Side-chain changes in a minibinder for a Trichoderma HTH CENPB-type domain-containing protein

The starting design is a 67-residue, four-helix minibinder that sits against helices and a connecting loop of its target, an HTH CENPB-type domain-containing protein from Trichoderma. All structures and binding outcomes here are computed, not measured.

Target sequence, possibly one domain of the protein: MPEYTEDNVLSALKDIESGLSQRKASQRWKVPRATLQKRLSGGVTRRQANEHKQRLSKDKEHHLAQWILASDELGFPPSYQEVRDFAAKVVKAGGDDEPLGKAWLENFIRRNTQLKNVKWPHLKGAEGAS

Starting binder: SEEMYRHIKRMAATPEGVARLASLLDKFIEAHVQLFGLRPSPEVYRAYPHFGRIVEAAERVLREVAQ

Binder helix 1 meets target L74 and F76. Helix 2 runs along target H63, W67 and A70, placing its L35 and F36 against target F86 and V90, while H50 in helix 4 hydrogen-bonds to target E82. Each candidate mutates the current lead, initially this design. Residues belong to the binder unless marked as the target's.

1. What happens with Q34->N and L35->I in helix 2? Q34 touches target H63, and L35 lies among target K60, H63, L64, F86 and V90. Prediction: The candidate scores below the current lead. N34 hydrogen-bonds to target H63, but I35 loses target L64 and K60, including a backbone hydrogen bond. Isoleucine's earlier branching may fit this hollow poorly.

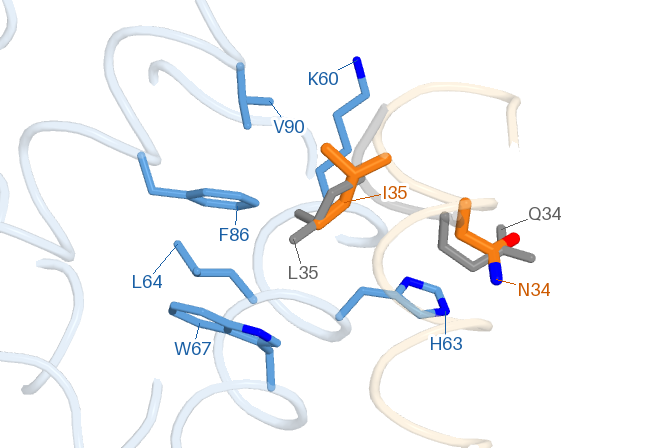
L35->I and Q34->N, with old side chains gray, new ones orange, and target residues including K60, H63 and L64 blue. Only one of the repeated predictions is pictured each time, with dashes for its possible hydrogen bonds; the discussion ignores those that don't recur across predictions.

2. How do H7->R, L35->M and A47->R fare? H7 touches target F76 and hydrogen-bonds to the target L74 backbone, L35 fills its hollow, and A47 in helix 3 meets target K89. Prediction: The modelled interaction gets weaker. M35 keeps most contacts and adds target W67, but R47 only grazes target K89 and R7 loses the hydrogen bond. Any of the three could contribute.

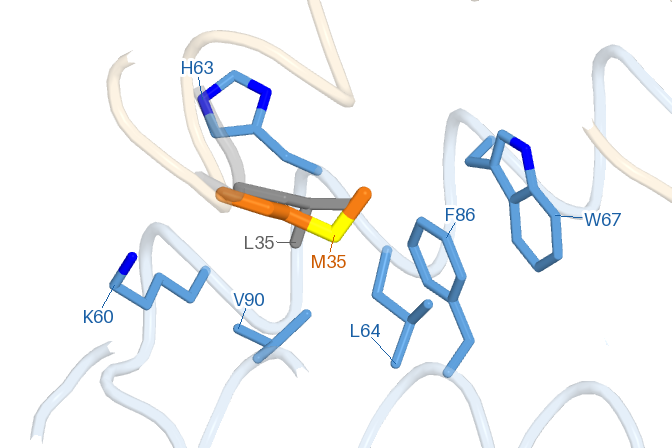
L35->M among target L64, W67, F86 and V90.

3. What about F36->I and F51->E? F36 covers target F86, K89 and V90, and F51 in helix 4 touches target W67. Prediction: The result is about level, so the current lead stays. I36 keeps only target F86, and E51 still meets target W67, suggesting that neither binder ring is essential.

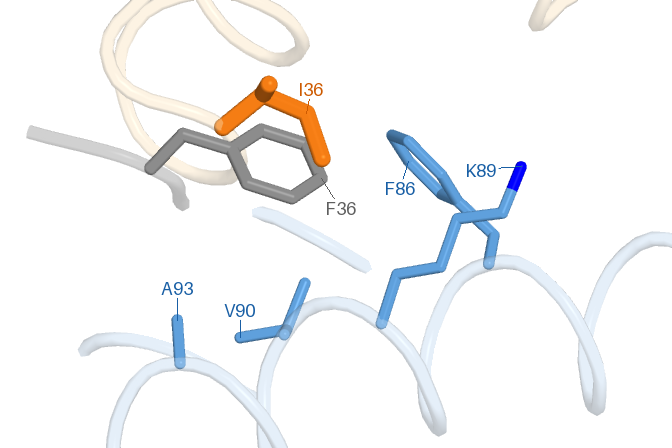
F36->I near target F86, K89 and V90.

4. Do Y48->F and H50->Y change anything? Loop residue Y48 rests on target E82 and F86, and H50 hydrogen-bonds to that glutamate. Prediction: The candidate roughly ties and is not kept. F48 meets target F86 and K89. Y50 touches target W67, F76, P78 and E82, bonding instead to the target F76 backbone, perhaps an even trade.

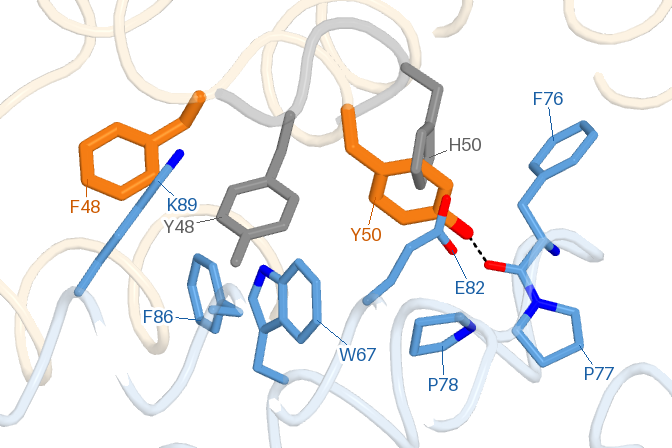
H50->Y and Y48->F with target F76, E82, F86 and K89.

5. What if Y48->F accompanies Q34->R? The tyrosine touches target E82 and F86, the glutamine target H63. Prediction: Little changes, and the current lead remains. R34 stays against target H63, while F48 meets target F86 and K89. The tyrosine hydroxyl appears dispensable.

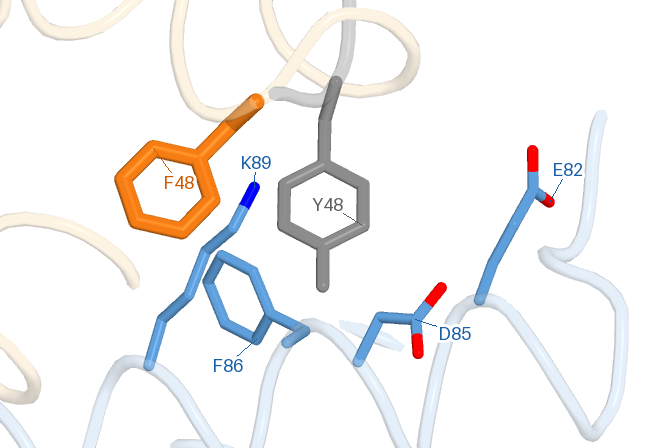
Y48->F beside target E82, D85, F86 and K89.

6. Where do Q34->H and L35->R leave the design? Q34 leans on target H63, beside L35 in its largely nonpolar hollow. Prediction: It scores far below the current lead. No reliable pose emerges, so new contacts cannot be described. Burying arginine's charge is a plausible cost, though that mutation is not tested alone.

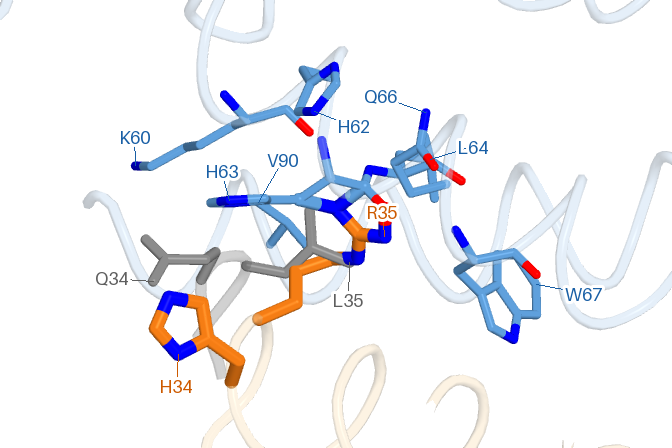
L35->R and Q34->H with target H63, L64 and V90.

7. What does I8->F do in helix 1, where isoleucine only brushes target F76? Prediction: The modelled interaction gets stronger, and this becomes the current lead. F8 lies against target L74 and F76, probably because its ring reaches surface that isoleucine cannot. H50 gains a hydrogen bond to target S71, while M11 loses target L74.

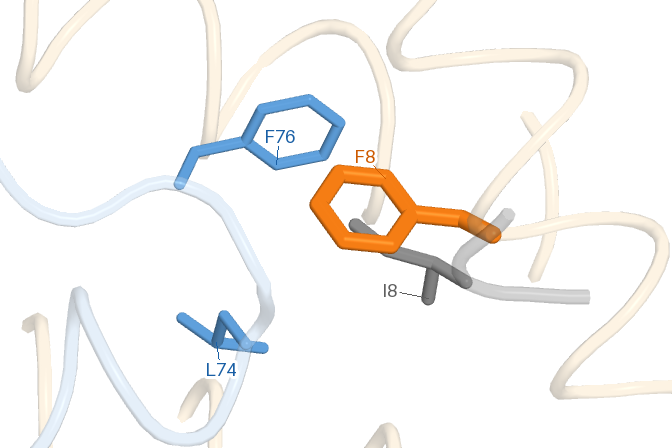
I8->F beside target L74 and F76.

8. How do F8->M and F51->N compare? F8 touches target L74 and F76, while F51 now only skims target W67. Prediction: They score about the same and are not carried forward. M8 keeps only target L74, and N51 hydrogen-bonds to target W67, possibly offsetting the loss.

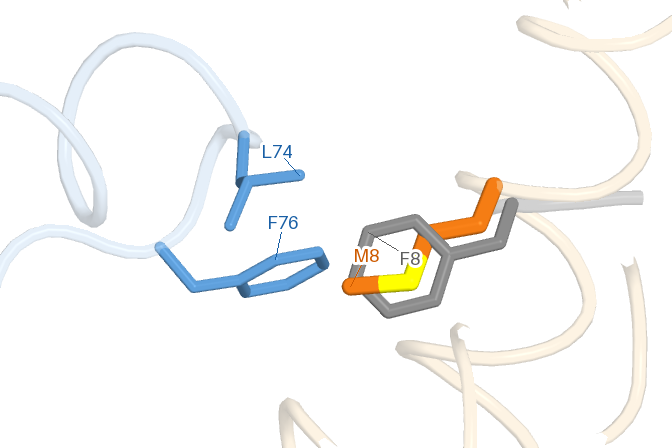
F8->M beside target L74 and F76.

9. What follows from F28->Y and P49->Q? F28 in helix 2 contacts target W67, A70, S71 and L74, whereas P49 in helix 4 has no consistent target partner. Prediction: The pair scores below the current lead. Neither position changes partners, so contacts explain little. A buried hydroxyl or the loss of proline's rigidity might be responsible.

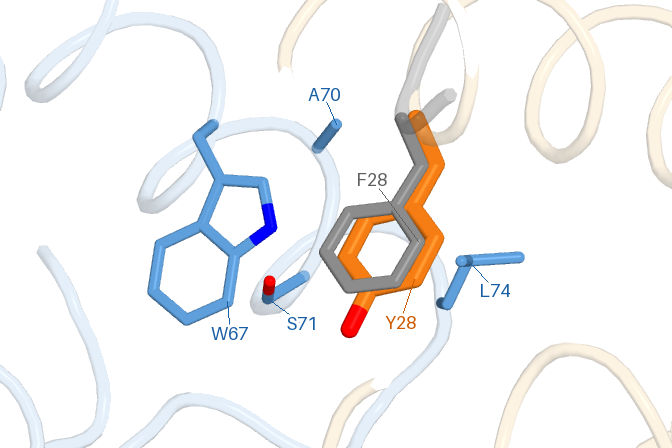
F28->Y among target W67, A70, S71 and L74.

10. What comes of M4->F and H7->W? Both original helix 1 residues touch target F76, and H7 bonds to the target L74 backbone. Prediction: The modelled interaction gets much weaker. Both new rings meet target F76 and W7 adds target G75, but the bond disappears, as does that between H50 and target S71. The added bulk may crowd the target's loop.

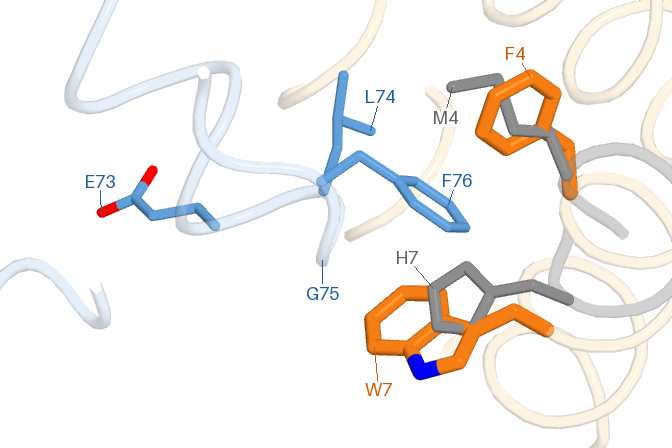
H7->W and M4->F near target L74, G75 and F76.

11. How does I54->W fare in helix 4, where isoleucine rests on target F76? Prediction: This candidate scores far below the current lead. W54 reaches target S71 and L74, while F28 loses both of those and target A70. The large indole seems to displace existing packing.

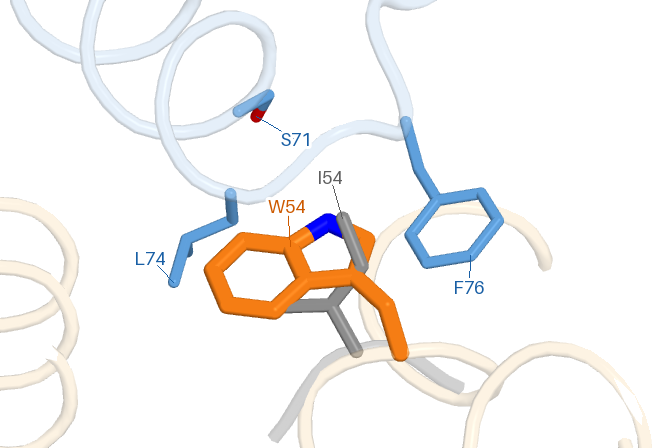
I54->W near target S71, L74 and F76, with the old binder overlaid on the new pose.

12. What about H7->L, F8->L and L24->A? H7 and F8 engage target L74 and F76, and L24 in helix 2 touches target E73 and L74. Prediction: The outcome is about even, leaving the current lead in place. Both new leucines touch only target F76, and A24 retains its partners. A new salt bridge from K27 to target E73 may compensate for the lost H7 hydrogen bond.

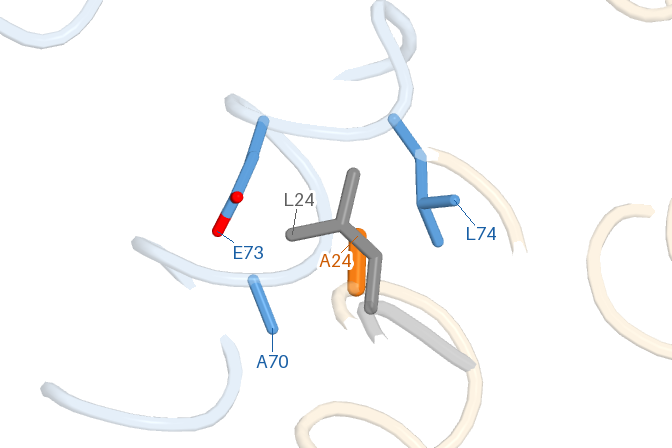
L24->A near target A70, E73 and L74.

13. Does F51->V matter, where the ring lightly touches target W67? Prediction: The modelled interaction is essentially unchanged, and the mutation is not kept. V51 settles against target W67, while H50 loses its bond to target S71. This position appears not to need an aromatic side chain.

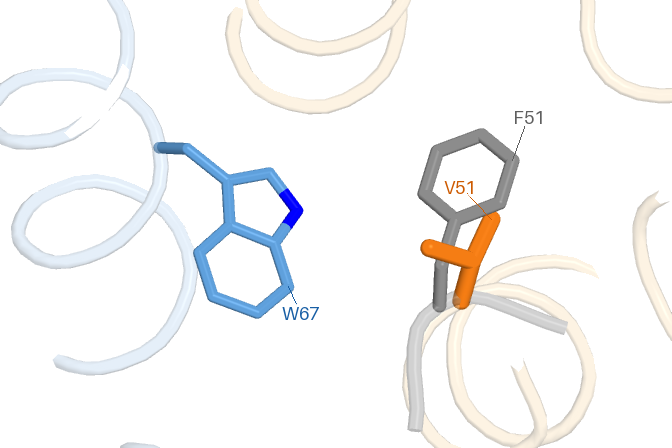
F51->V beside target W67.

14. What is the effect of F8->Y, F28->W and F51->W? F8 meets target L74 and F76, F28 spans target W67, A70, S71 and L74, and F51 grazes target W67. Prediction: Together they score below the current lead. Y8 bonds to the target L74 backbone as H7 lets go, W28 bonds to target S71, and W51 reaches target P78. Crowding may outweigh these additions.

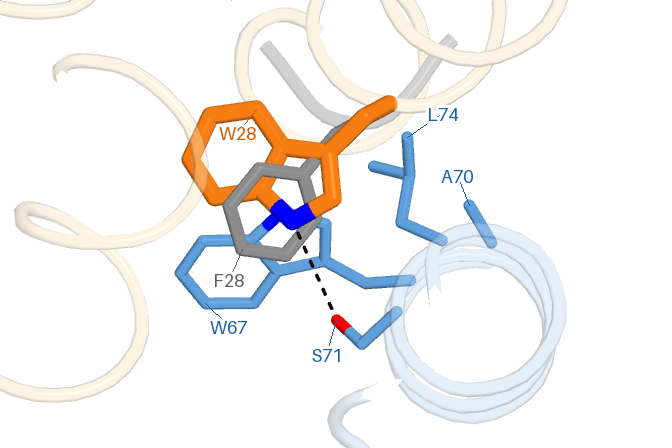
F28->W among target W67, A70, S71 and L74.

15. How do K27->R and F51->N perform? K27 in helix 2 has only marginal contact with target A70, as F51 does with target W67. Prediction: The candidate scores above the current lead and replaces it. R27 forms a salt bridge with target E73, and N51 hydrogen-bonds to target W67. Charge pairing plausibly helps, but neither mutation is isolated.

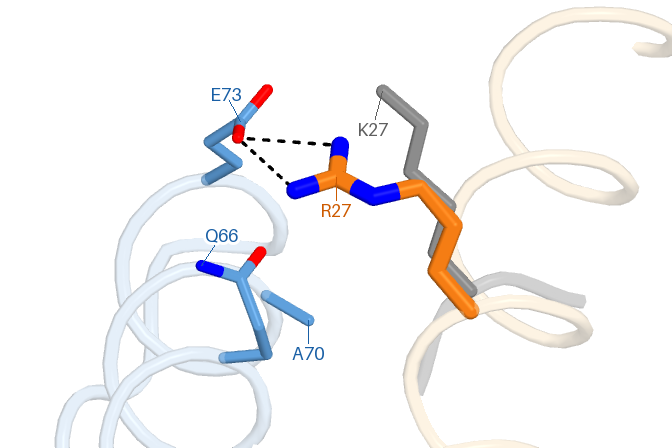
K27->R near target Q66, A70 and E73.

16. What do H7->F and A31->M bring? H7 touches target F76 and bonds to the target L74 backbone, while A31 in helix 2 faces target W67. Prediction: A much weaker modelled interaction results. F7 touches target G75 and F76 but cannot make that bond, and M31 meets target Q66 and W67. Either position may lack room for the larger residue.

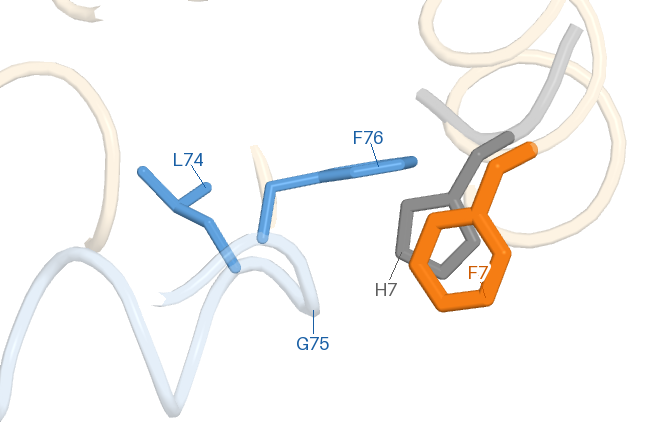
H7->F beside target L74, G75 and F76.

17. What happens with F28->G and F36->T? F28 covers target W67, A70, S71 and L74, and F36 covers target F86, K89, V90 and A93. Prediction: The modelled interaction gets stronger, and both mutations carry forward. G28 scarcely reaches the target and T36 keeps only target F86, but H50 gains target W67 and a hydrogen bond to target E82. Removing bulk may let the helices seat better.

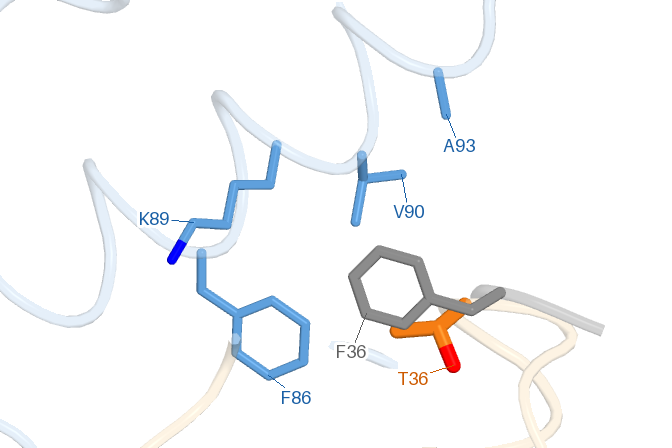
F36->T near target F86, K89, V90 and A93.

18. How do L24->I, G28->L and N51->F fare? L24 touches target E73 and L74, G28 skims target W67 and A70, and N51 bonds to target W67. Prediction: Scoring above the current lead, this candidate takes its place. I24 adds target A70, L28 contacts target W67, A70 and S71, and F51 makes little contact. Leucine may refill the space at position 28 without crowding it, though the mutations' effects cannot be separated.

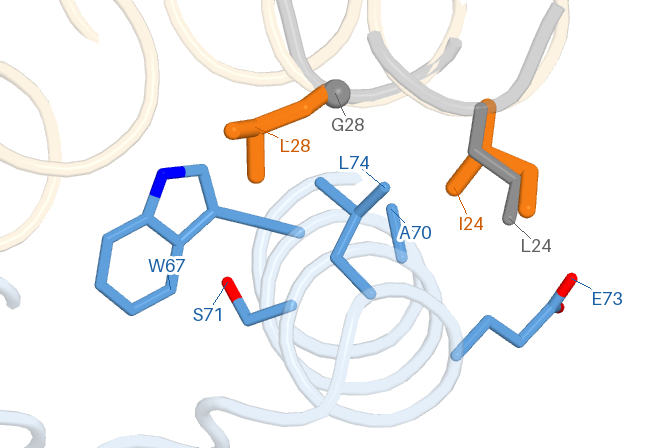
L24->I and G28->L with target W67, A70, S71, E73 and L74.

Candidate 18 is the best overall, scoring far above the start with a confidently predicted interface. Its net mutations are I8->F, L24->I, K27->R, F28->L and F36->T.

Final binder: SEEMYRHFKRMAATPEGVARLASILDRLIEAHVQLTGLRPSPEVYRAYPHFGRIVEAAERVLREVAQ

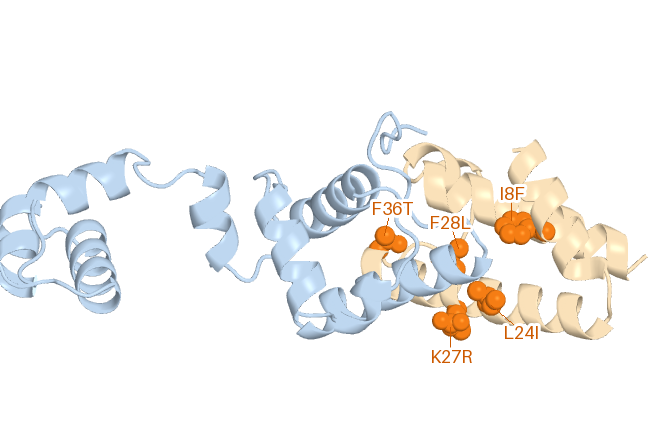
The final complex, with the target pale blue, the binder pale orange and side chains that differ from the start as orange spheres.

The predictions favor a binder with a moderately sized hydrophobic face and polar contacts at its edges. Phenylalanine at 8 covers target L74 and F76, beside a histidine at 7 that bonds to the target backbone. Aliphatic residues at 24 and 28 and a small A31 follow the target helix, while L35 fills the hollow by target L64 and F86. R27 pairs with target E73, and H50 and R53 engage target E82. Position 36 can be as small as threonine, and 51 accepts varied side chains.

The predictions disfavor tryptophan at 54. They also disfavor replacing L35, placing phenylalanine or tryptophan at 7, and enlarging 28 beyond phenylalanine, although that evidence comes from combined mutations. Across these models, fitting the available space appears to matter more than adding contacts.